The target is a HEAT repeat protein from Actinomycetes.

Target sequence: METCDDVPGEQPHGSWRIRMLEQLRGPDLLLASNALLSLTYHEDDRDWLQTLLIDCVARGSDRQLRALSVTCMGHVARLDGVIRDDVLQLLRDLRSDPDLGGTAEDALDDVTSFADRR

Starting antibody Fv, numbered sequentially along each chain: VH: EVQLVESGGGLVQPGGSLRLSCAASGFTDSFHFMNWVRQAPGKGLEWVSYILNDGSLIYYADSVKGRFTISRDNAKNSLYLQMNSLRAEDTAVYYCARDGEVSSGGQSSTAMKYWGQGTLVTVSS VL: DIVMTQSPLSLPVTPGEPASISCRSSQSLLELGINIYLDWYLQKPGQSPQLLIYLVSNRASGVPDRFSGSGSGTDFTLKISRVEAEDVGVYYCMQGWGKYTFGQGTRLEIK

Structure prediction before any mutation:
Amino acid sequence: METCDDVPGEQPHGSWRIRMLEQLRGPDLLLASNALLSLTYHEDDRDWLQTLLIDCVARGSDRQLRALSVTCMGHVARLDGVIRDDVLQLLRDLRSDPDLGGTAEDALDDVTSFADRR
Amino acid sequence: EVQLVESGGGLVQPGGSLRLSCAASGFTDSFHFMNWVRQAPGKGLEWVSYILNDGSLIYYADSVKGRFTISRDNAKNSLYLQMNSLRAEDTAVYYCARDGEVSSGGQSSTAMKYWGQGTLVTVSS
Amino acid sequence: DIVMTQSPLSLPVTPGEPASISCRSSQSLLELGINIYLDWYLQKPGQSPQLLIYLVSNRASGVPDRFSGSGSGTDFTLKISRVEAEDVGVYYCMQGWGKYTFGQGTRLEIK
Repeated sequence: METCDDVPGEQPHGSWRIRMLEQLRGPDLLLASNALLSLTYHEDDRDWLQTLLIDCVARGSDRQLRALSVTCMGHVARLDGVIRDDVLQLLRDLRSDPDLGGTAEDALDDVTSFADRR
Repeated sequence: EVQLVESGGGLVQPGGSLRLSCAASGFTDSFHFMNWVRQAPGKGLEWVSYILNDGSLIYYADSVKGRFTISRDNAKNSLYLQMNSLRAEDTAVYYCARDGEVSSGGQSSTAMKYWGQGTLVTVSS
Repeated sequence: DIVMTQSPLSLPVTPGEPASISCRSSQSLLELGINIYLDWYLQKPGQSPQLLIYLVSNRASGVPDRFSGSGSGTDFTLKISRVEAEDVGVYYCMQGWGKYTFGQGTRLEIK
């Protein structure tokens, strides 16, 4: 498993989360993308994380980060086996989006394969 | 030129219903938030509800949840607010408002850049 | 809900002098979303509200540079470096996360 630089058990979650948000808000797309992936894989508060992902899609300005956020919604389904109804509804609405539709379909495939199968 | 124009306000008795409309024109983007914001006479602003696109995200202030329903018709560029079980404290000017168009290099926000003129709703026996 | 508290609620100012309006949130806005969703609006007498500042410190299009915003966490400030007669009105801060909430408003008037 590829671990993030900030293993959750080695630093307070609040300090690490703030650093990831600073990178996500910053101008360096590579750092922002890595921060978003790190949050998706390692943030303990999965409700907060899903709210953040909705916000990145709905209010983000960078096309690549918005697409990555949609992919990360699929990752949540893979990792957690459950996904919130509002995330699912946003993915369905994005299917017709000319830029995000393909990514949304891939994320919906993850939801179908891994979430609500319990 | 961008415009938001509200209509449908009026006088209604408590327990009654009204439907507000907001006609939007001059916008070129399709991914945006539409809001209702109200202002009781002599009082401050109170956010009521917003809707993203055609319903992917909808939120209501607790004071109106269960009584008001926001909706939009993107083919007509129109926003609606169905208000049921009206109370005296719902008396206000109701504004339609929307966020700014997303620009390259800028950050999108919740900020309501465009506002209509408002429509008055009076709930009185 | 996040409560936004403004001070002062009434602000008489001599033209040409600076003004400052404080806005405090009941919880930190730092960790709620991808942005810090704190905006400022002005409602001039008889008009609809107009956006002044978005995302803490960004001036909306057409807003003079005498207006500036700052803050983080729970404490935010709108400053007007030199008040002009056209600045009269009610100023509102608003947090734009989840369910939006406005402050009570600060009435700026010329004395």

All structures and binding outcomes here are computed predictions, not assay measurements.

## Variant 1: VH S108L

VH Ser108, in CDR-H3, rests against target Arg59. With leucine there, predicted affinity is lower than for the starting design. The leucine finds no stable partner, perhaps because it is too bulky to sit where serine does.

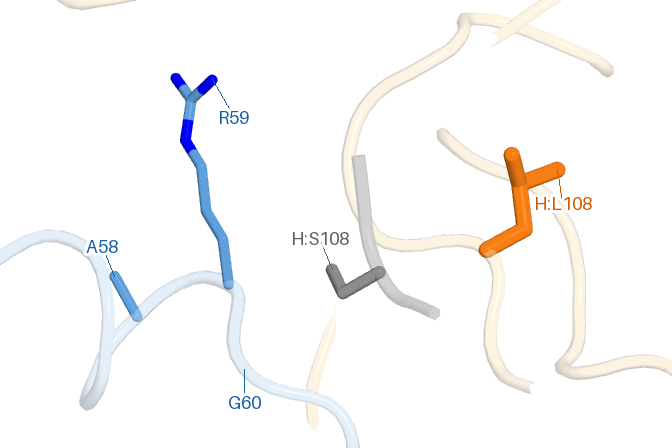
VH S108L near target Ala58, Arg59 and Gly60, with the old side chain gray, the new one orange and the target blue. The close-ups each come from a single predicted structure, whose polar contacts are dashed; only those that persist from model to model count as bonds in the text.

## Variant 2: VH L57F

In CDR-H2, VH Leu57 lies against target Ile54. Phenylalanine here scores below the starting design. The ring keeps that contact and reaches target Asp86, but neighboring VH Ser56 loses its hold on target Asp93, suggesting that the extra bulk shifts the loop.

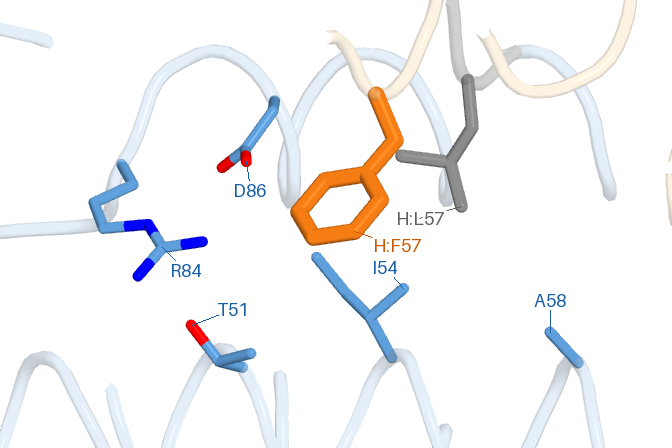
VH L57F with target Ile54, Arg84 and Asp86.

## Variant 3: VH G106E + VL Y100R

VH Gly106 in CDR-H3 hydrogen-bonds through its backbone to target Ser61, and VL Tyr100 in CDR-L3 bonds to target Arg59. The variant is predicted to bind far more weakly. Both bonds disappear, as does the salt bridge from VL Glu31 to target Arg17, and the new arginine puts positive charge beside target Arg59. Either replacement could contribute.

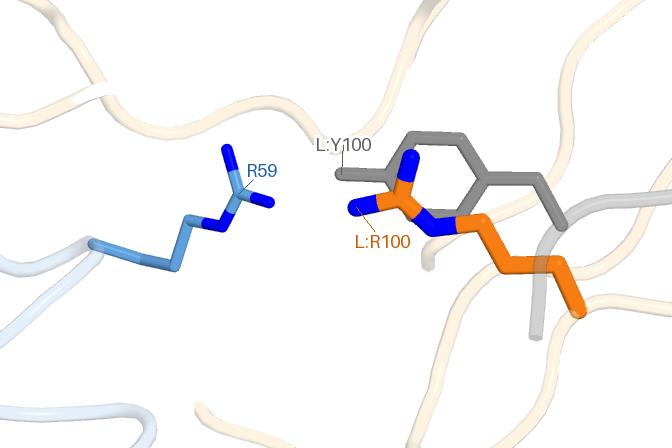
VL Y100R beside target Arg59.

## Variant 4: VH Y50D + VL L30I

VH Tyr50 in CDR-H2 grazes target Arg59, while the backbone of VL Leu30 in CDR-L1 bonds to target Arg25. This pair scores far below the starting design. The antibody cannot be placed reliably on the target, so contacts offer no explanation.

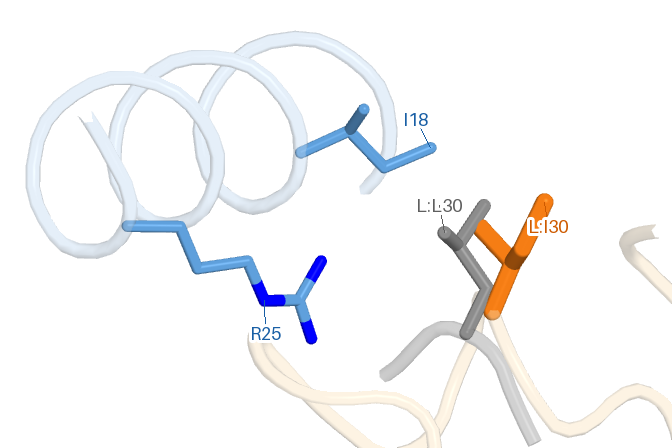
VL L30I, superimposed on the earlier pose, with target Ile18 and Arg25.

## Variant 5: VH F33L + VH S56D

VH Phe33 in CDR-H1 covers target Ala58 and Arg59, and VH Ser56 in CDR-H2 meets target Leu90 and Asp93. Predicted affinity is much lower. The leucine only brushes target Arg59, which loses its bond to VL Tyr100, and the aspartate sits near target Asp93. Lost packing and charge repulsion are both plausible causes.

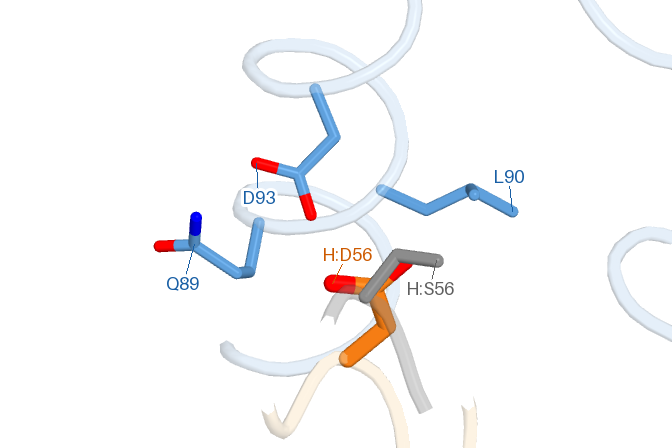
VH S56D with target Gln89, Leu90 and Asp93.

## Variant 6: VH D54R + VH S103R

VH Asp54 in CDR-H2 lies near target Asp93, while VH Ser103 in CDR-H3 has no consistent partner. The variant is a better predicted binder and becomes the best design so far, so both replacements carry forward.

VH Arg54 forms a salt bridge with target Asp97, whereas VH Arg103 makes no lasting contact. Turning repulsion into attraction at this acidic patch is the likely gain, although neither replacement is tested alone.

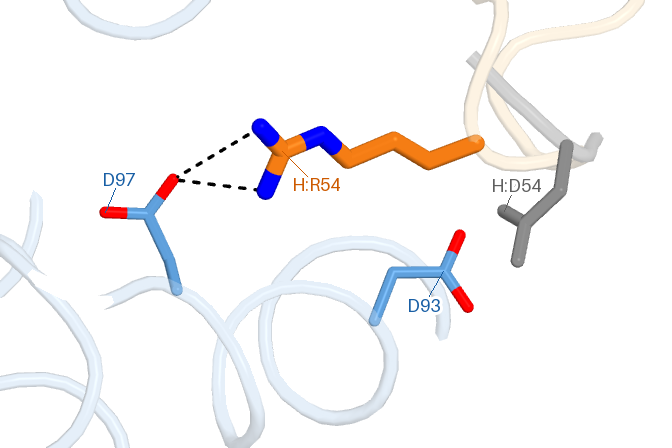
VH D54R with target Asp93 and Asp97.

## Variant 7: VH A111L + VL Y100R

VH Ala111 in CDR-H3 has no regular contact, and VL Tyr100 both bonds to and leans on target Arg59. Predicted affinity is essentially unchanged, and neither replacement is kept. The arginine again brings like charge near target Arg59, while the leucine packs there in place of VH Thr110. The effects may cancel, or both may be small.

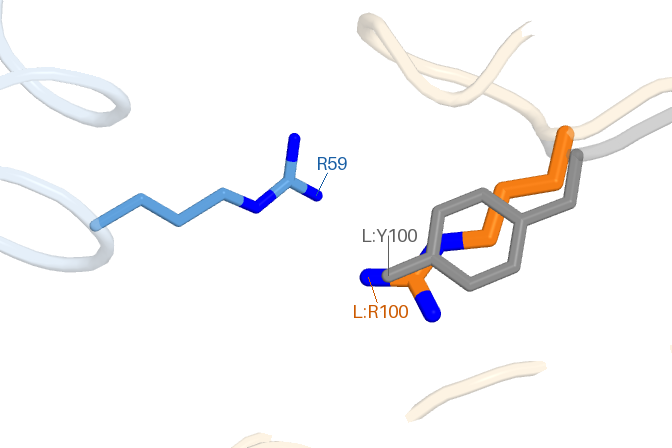
VL Y100R next to target Arg59.

## Variant 8: VH S108T + VL G33W

VH Ser108 now bonds to the backbone of target Arg59, and the backbone of VL Gly33 in CDR-L1 bonds to target Arg25. The variant scores below the best design so far. Threonine preserves the serine's bond, but tryptophan trades the glycine's for packing against target Leu52, Asp55 and Cys56. VL Ile34 loses contacts there, possibly crowded out by the ring.

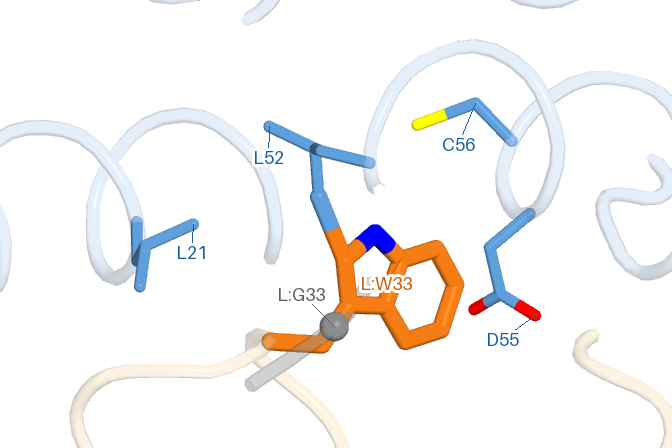
VL G33W with target Leu21, Leu52, Asp55 and Cys56.

## Variant 9: VL L32I + VL Y100F

VL Leu32 in CDR-L1 skims target Arg25 and Trp48, and VL Tyr100 bonds to target Arg59. The result is a poorer predicted binder. Isoleucine has no persistent contact, and phenylalanine, lacking the hydroxyl, only grazes target Arg59. The missing bond may matter, though variant 7 loses it at no net cost.

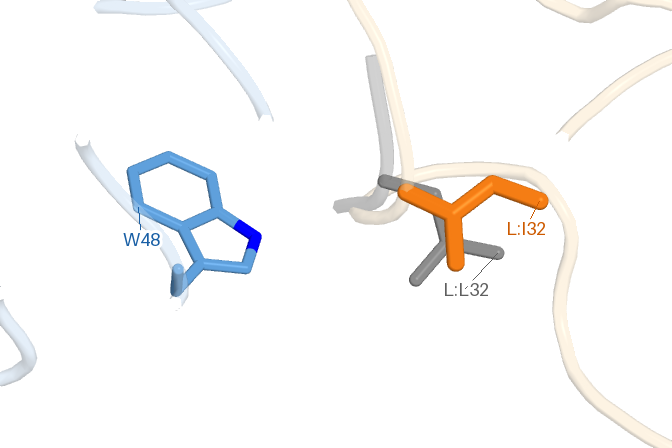
VL L32I near target Trp48.

## Variant 10: VH F33E + VH Y59K

VH Phe33 lies over target Ala58 and Arg59, and VH Tyr59 in CDR-H2 bonds to target Asp86. Predicted affinity is lower. Glutamate makes a salt bridge with target Arg59, while lysine finds no partner. The new charge pair apparently cannot repay the lost aromatic packing and hydrogen bond.

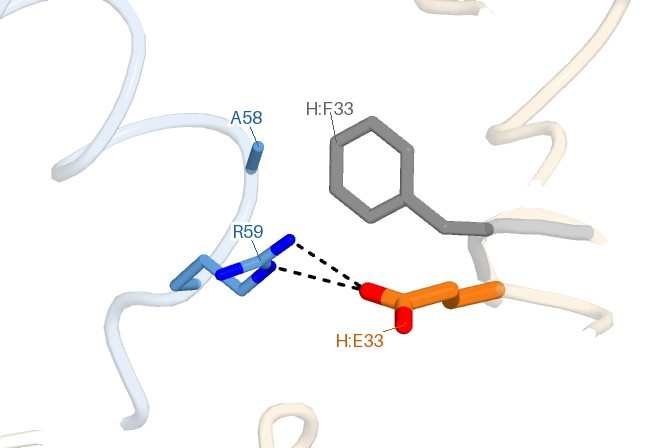
VH F33E with target Ala58 and Arg59.

## Variant 11: VL Y37P

VL Tyr37 in CDR-L1 bonds to target Asp55 and lies against both it and target Arg59. With proline, the antibody is predicted to bind more weakly. These contacts vanish, along with the bond from VL Gly96 to target Arg59. Proline probably lacks the reach this site needs, and it has no hydroxyl.

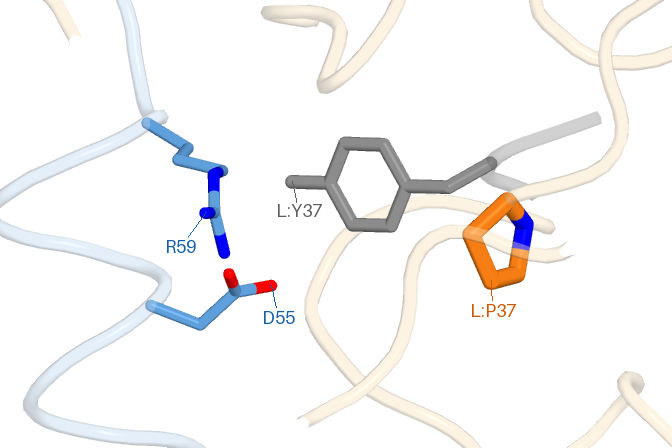
VL Y37P with target Asp55 and Arg59.

## Variant 12: VL G96D

VL Gly96 in CDR-L3 bonds through its backbone to target Arg59. Aspartate here scores below the best design so far. The bond survives and no salt bridge appears, so the contacts leave the drop unexplained.

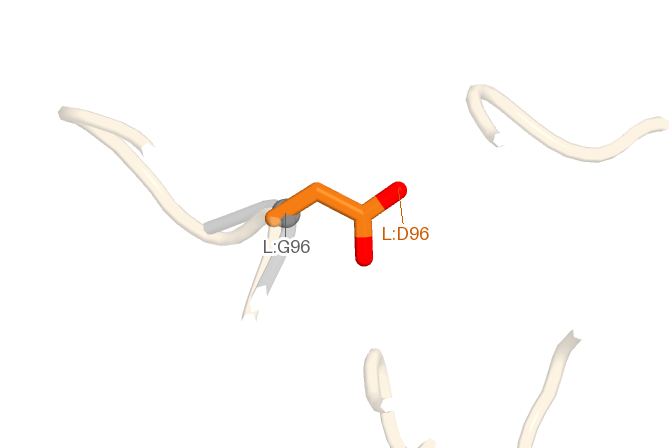
VL G96D, with no target residue close enough to draw.

## Variant 13: VH L57W + VL G33D

VH Leu57 touches target Ile54 and Leu90, and VL Gly33 bonds to target Arg25. Together the replacements give a poorer predicted binder. Tryptophan spreads across target Thr51, Ile54, Arg84 and Asp86. Aspartate keeps the backbone bond but presses against target Asp55, which loses its bonds to VL Ile34 and VL Tyr37. Repulsion may be responsible, as may bulk at VH position 57, echoing variant 2.

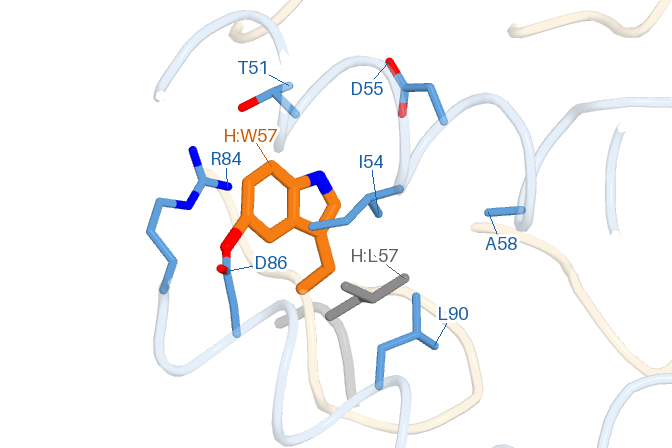
VH L57W with target Thr51, Ile54, Arg84, Asp86 and Leu90.

## Variant 14: VL N35P

VL Asn35 in CDR-L1 makes only glancing contact with target Arg25, Asp55 and Arg59. Predicted affinity is higher with proline, and this variant becomes the best design so far.

Proline merely brushes target Arg25, and CDR-L1 gives up some contacts. The gains are in CDR-H3, where VH Asp99 forms a salt bridge with target Arg59, and VH Arg103 and VH Gly106 engage target Ser61. Proline restricts the backbone, so it may shape CDR-L1 in a way that lets CDR-H3 settle closer.

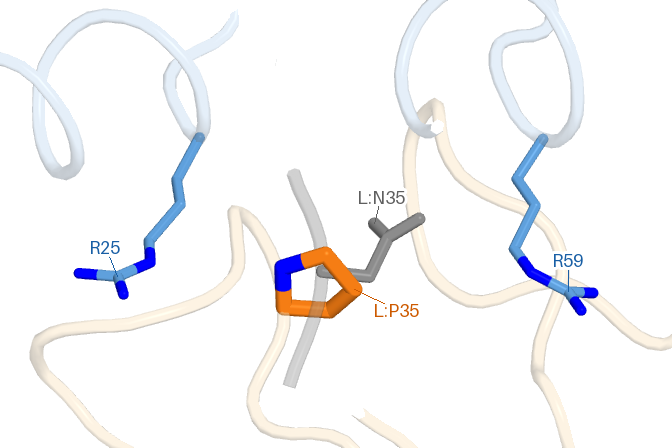
VL N35P with target Arg25 and Arg59.

## Variant 15: VH S108A

VH Ser108 holds the backbone of target Arg59 through both its hydroxyl and its own backbone. Alanine makes a far poorer predicted binder. The antibody adopts a different pose, with the alanine against target Tyr41. Since only a hydroxyl is removed, that group likely helps anchor the original arrangement.

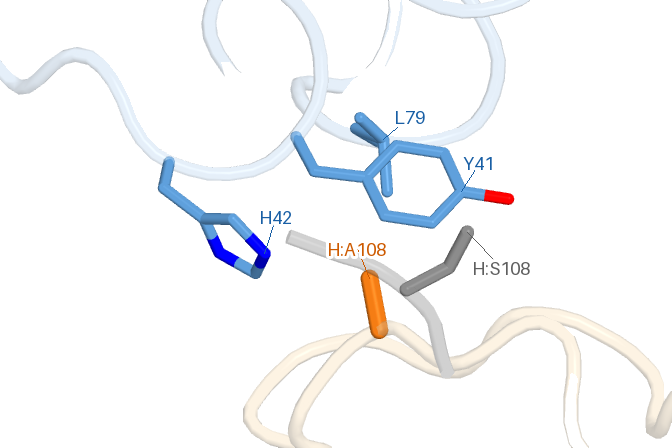
VH S108A with target Tyr41, His42 and Leu79, the old binder superimposed on the new pose.

## Variant 16: VH G105L + VL Y37I

VH Gly105 in CDR-H3 has no settled contact, while VL Tyr37 engages target Asp55 and Arg59. The pair scores far below the best design so far. Leucine reaches target Pro27 and Asp62, but isoleucine loses the tyrosine's contacts, and CDR-H3 loses bonds to target Ser61 and Asp55. Removing the tyrosine probably hurts, as in variant 11, and the leucine may also distort its loop.

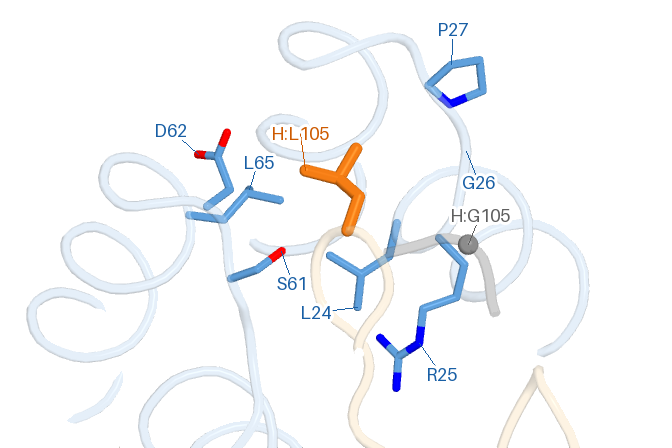
VH G105L with target Pro27, Ser61 and Asp62, the old binder superimposed on the new pose.

## Variant 17: VL L30V + VL I34Y

In CDR-L1, VL Leu30 and VL Ile34 both make backbone bonds to target Arg25, and the isoleucine also nestles against target Leu24 and Leu52. Predicted affinity is much lower. No trustworthy pose emerges, so the cause remains open.

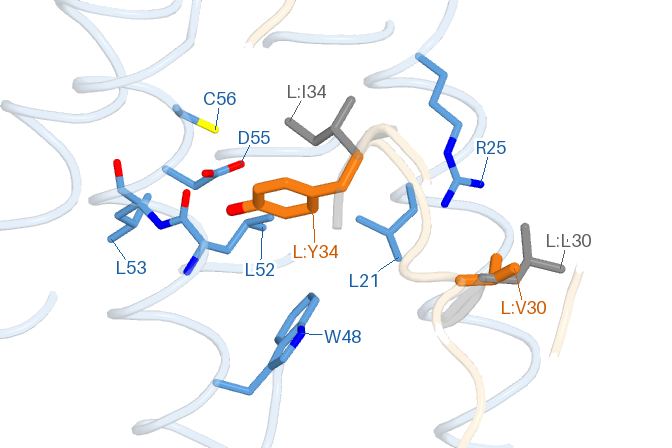
VL L30V + VL I34Y, superimposed on the earlier pose, with target Leu21, Arg25, Trp48 and Leu52.

## What this target wants

The best design overall is variant 14, which carries VH D54R + VH S103R + VL N35P and is predicted to bind far more tightly than the starting antibody.

Final sequence: VH: EVQLVESGGGLVQPGGSLRLSCAASGFTDSFHFMNWVRQAPGKGLEWVSYILNRGSLIYYADSVKGRFTISRDNAKNSLYLQMNSLRAEDTAVYYCARDGEVRSGGQSSTAMKYWGQGTLVTVSS VL: DIVMTQSPLSLPVTPGEPASISCRSSQSLLELGIPIYLDWYLQKPGQSPQLLIYLVSNRASGVPDRFSGSGSGTDFTLKISRVEAEDVGVYYCMQGWGKYTFGQGTRLEIK

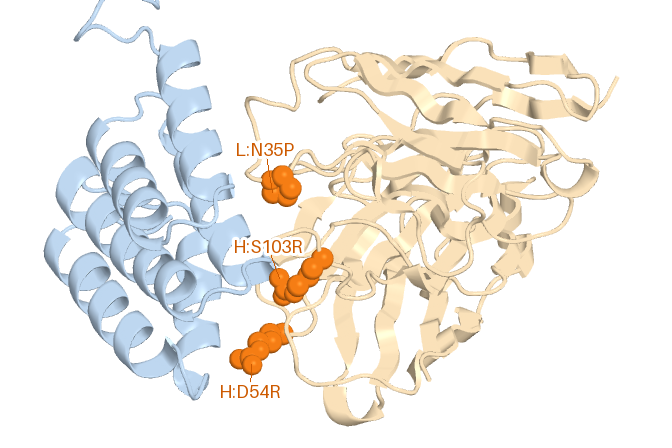
The final complex, with the target pale blue, the binder pale orange and the replaced side chains as orange spheres.

The predictions favor a binder that surrounds target Arg59 and Asp55 with aromatic rings and hydrogen bonds. VH Phe33, VL Tyr37, VL Trp97 and VL Tyr100 supply the rings, VH Asp99 the countercharge, and VH Ser108 a small hydroxyl-bearing side chain. Single replacements support VL Tyr37 and VH Ser108 most directly.

Near target Asp93 and Asp97, positive charge at VH position 54 appears preferred, though it arrives together with VH Arg103. Against target Ile54, leucine at VH position 57 fares better than an aromatic ring. In CDR-L1, the predictions favor VL Pro35, alongside the backbone bonds from VL Leu30, VL Gly33 and VL Ile34 to target Arg25.

They argue against acidic side chains beside target Asp55 or Asp93, and against enlarging VH Ser108 or the glycines tested in the loops. A larger residue often touches more of the target while its neighbors lose hydrogen bonds, and predicted affinity ends up lower.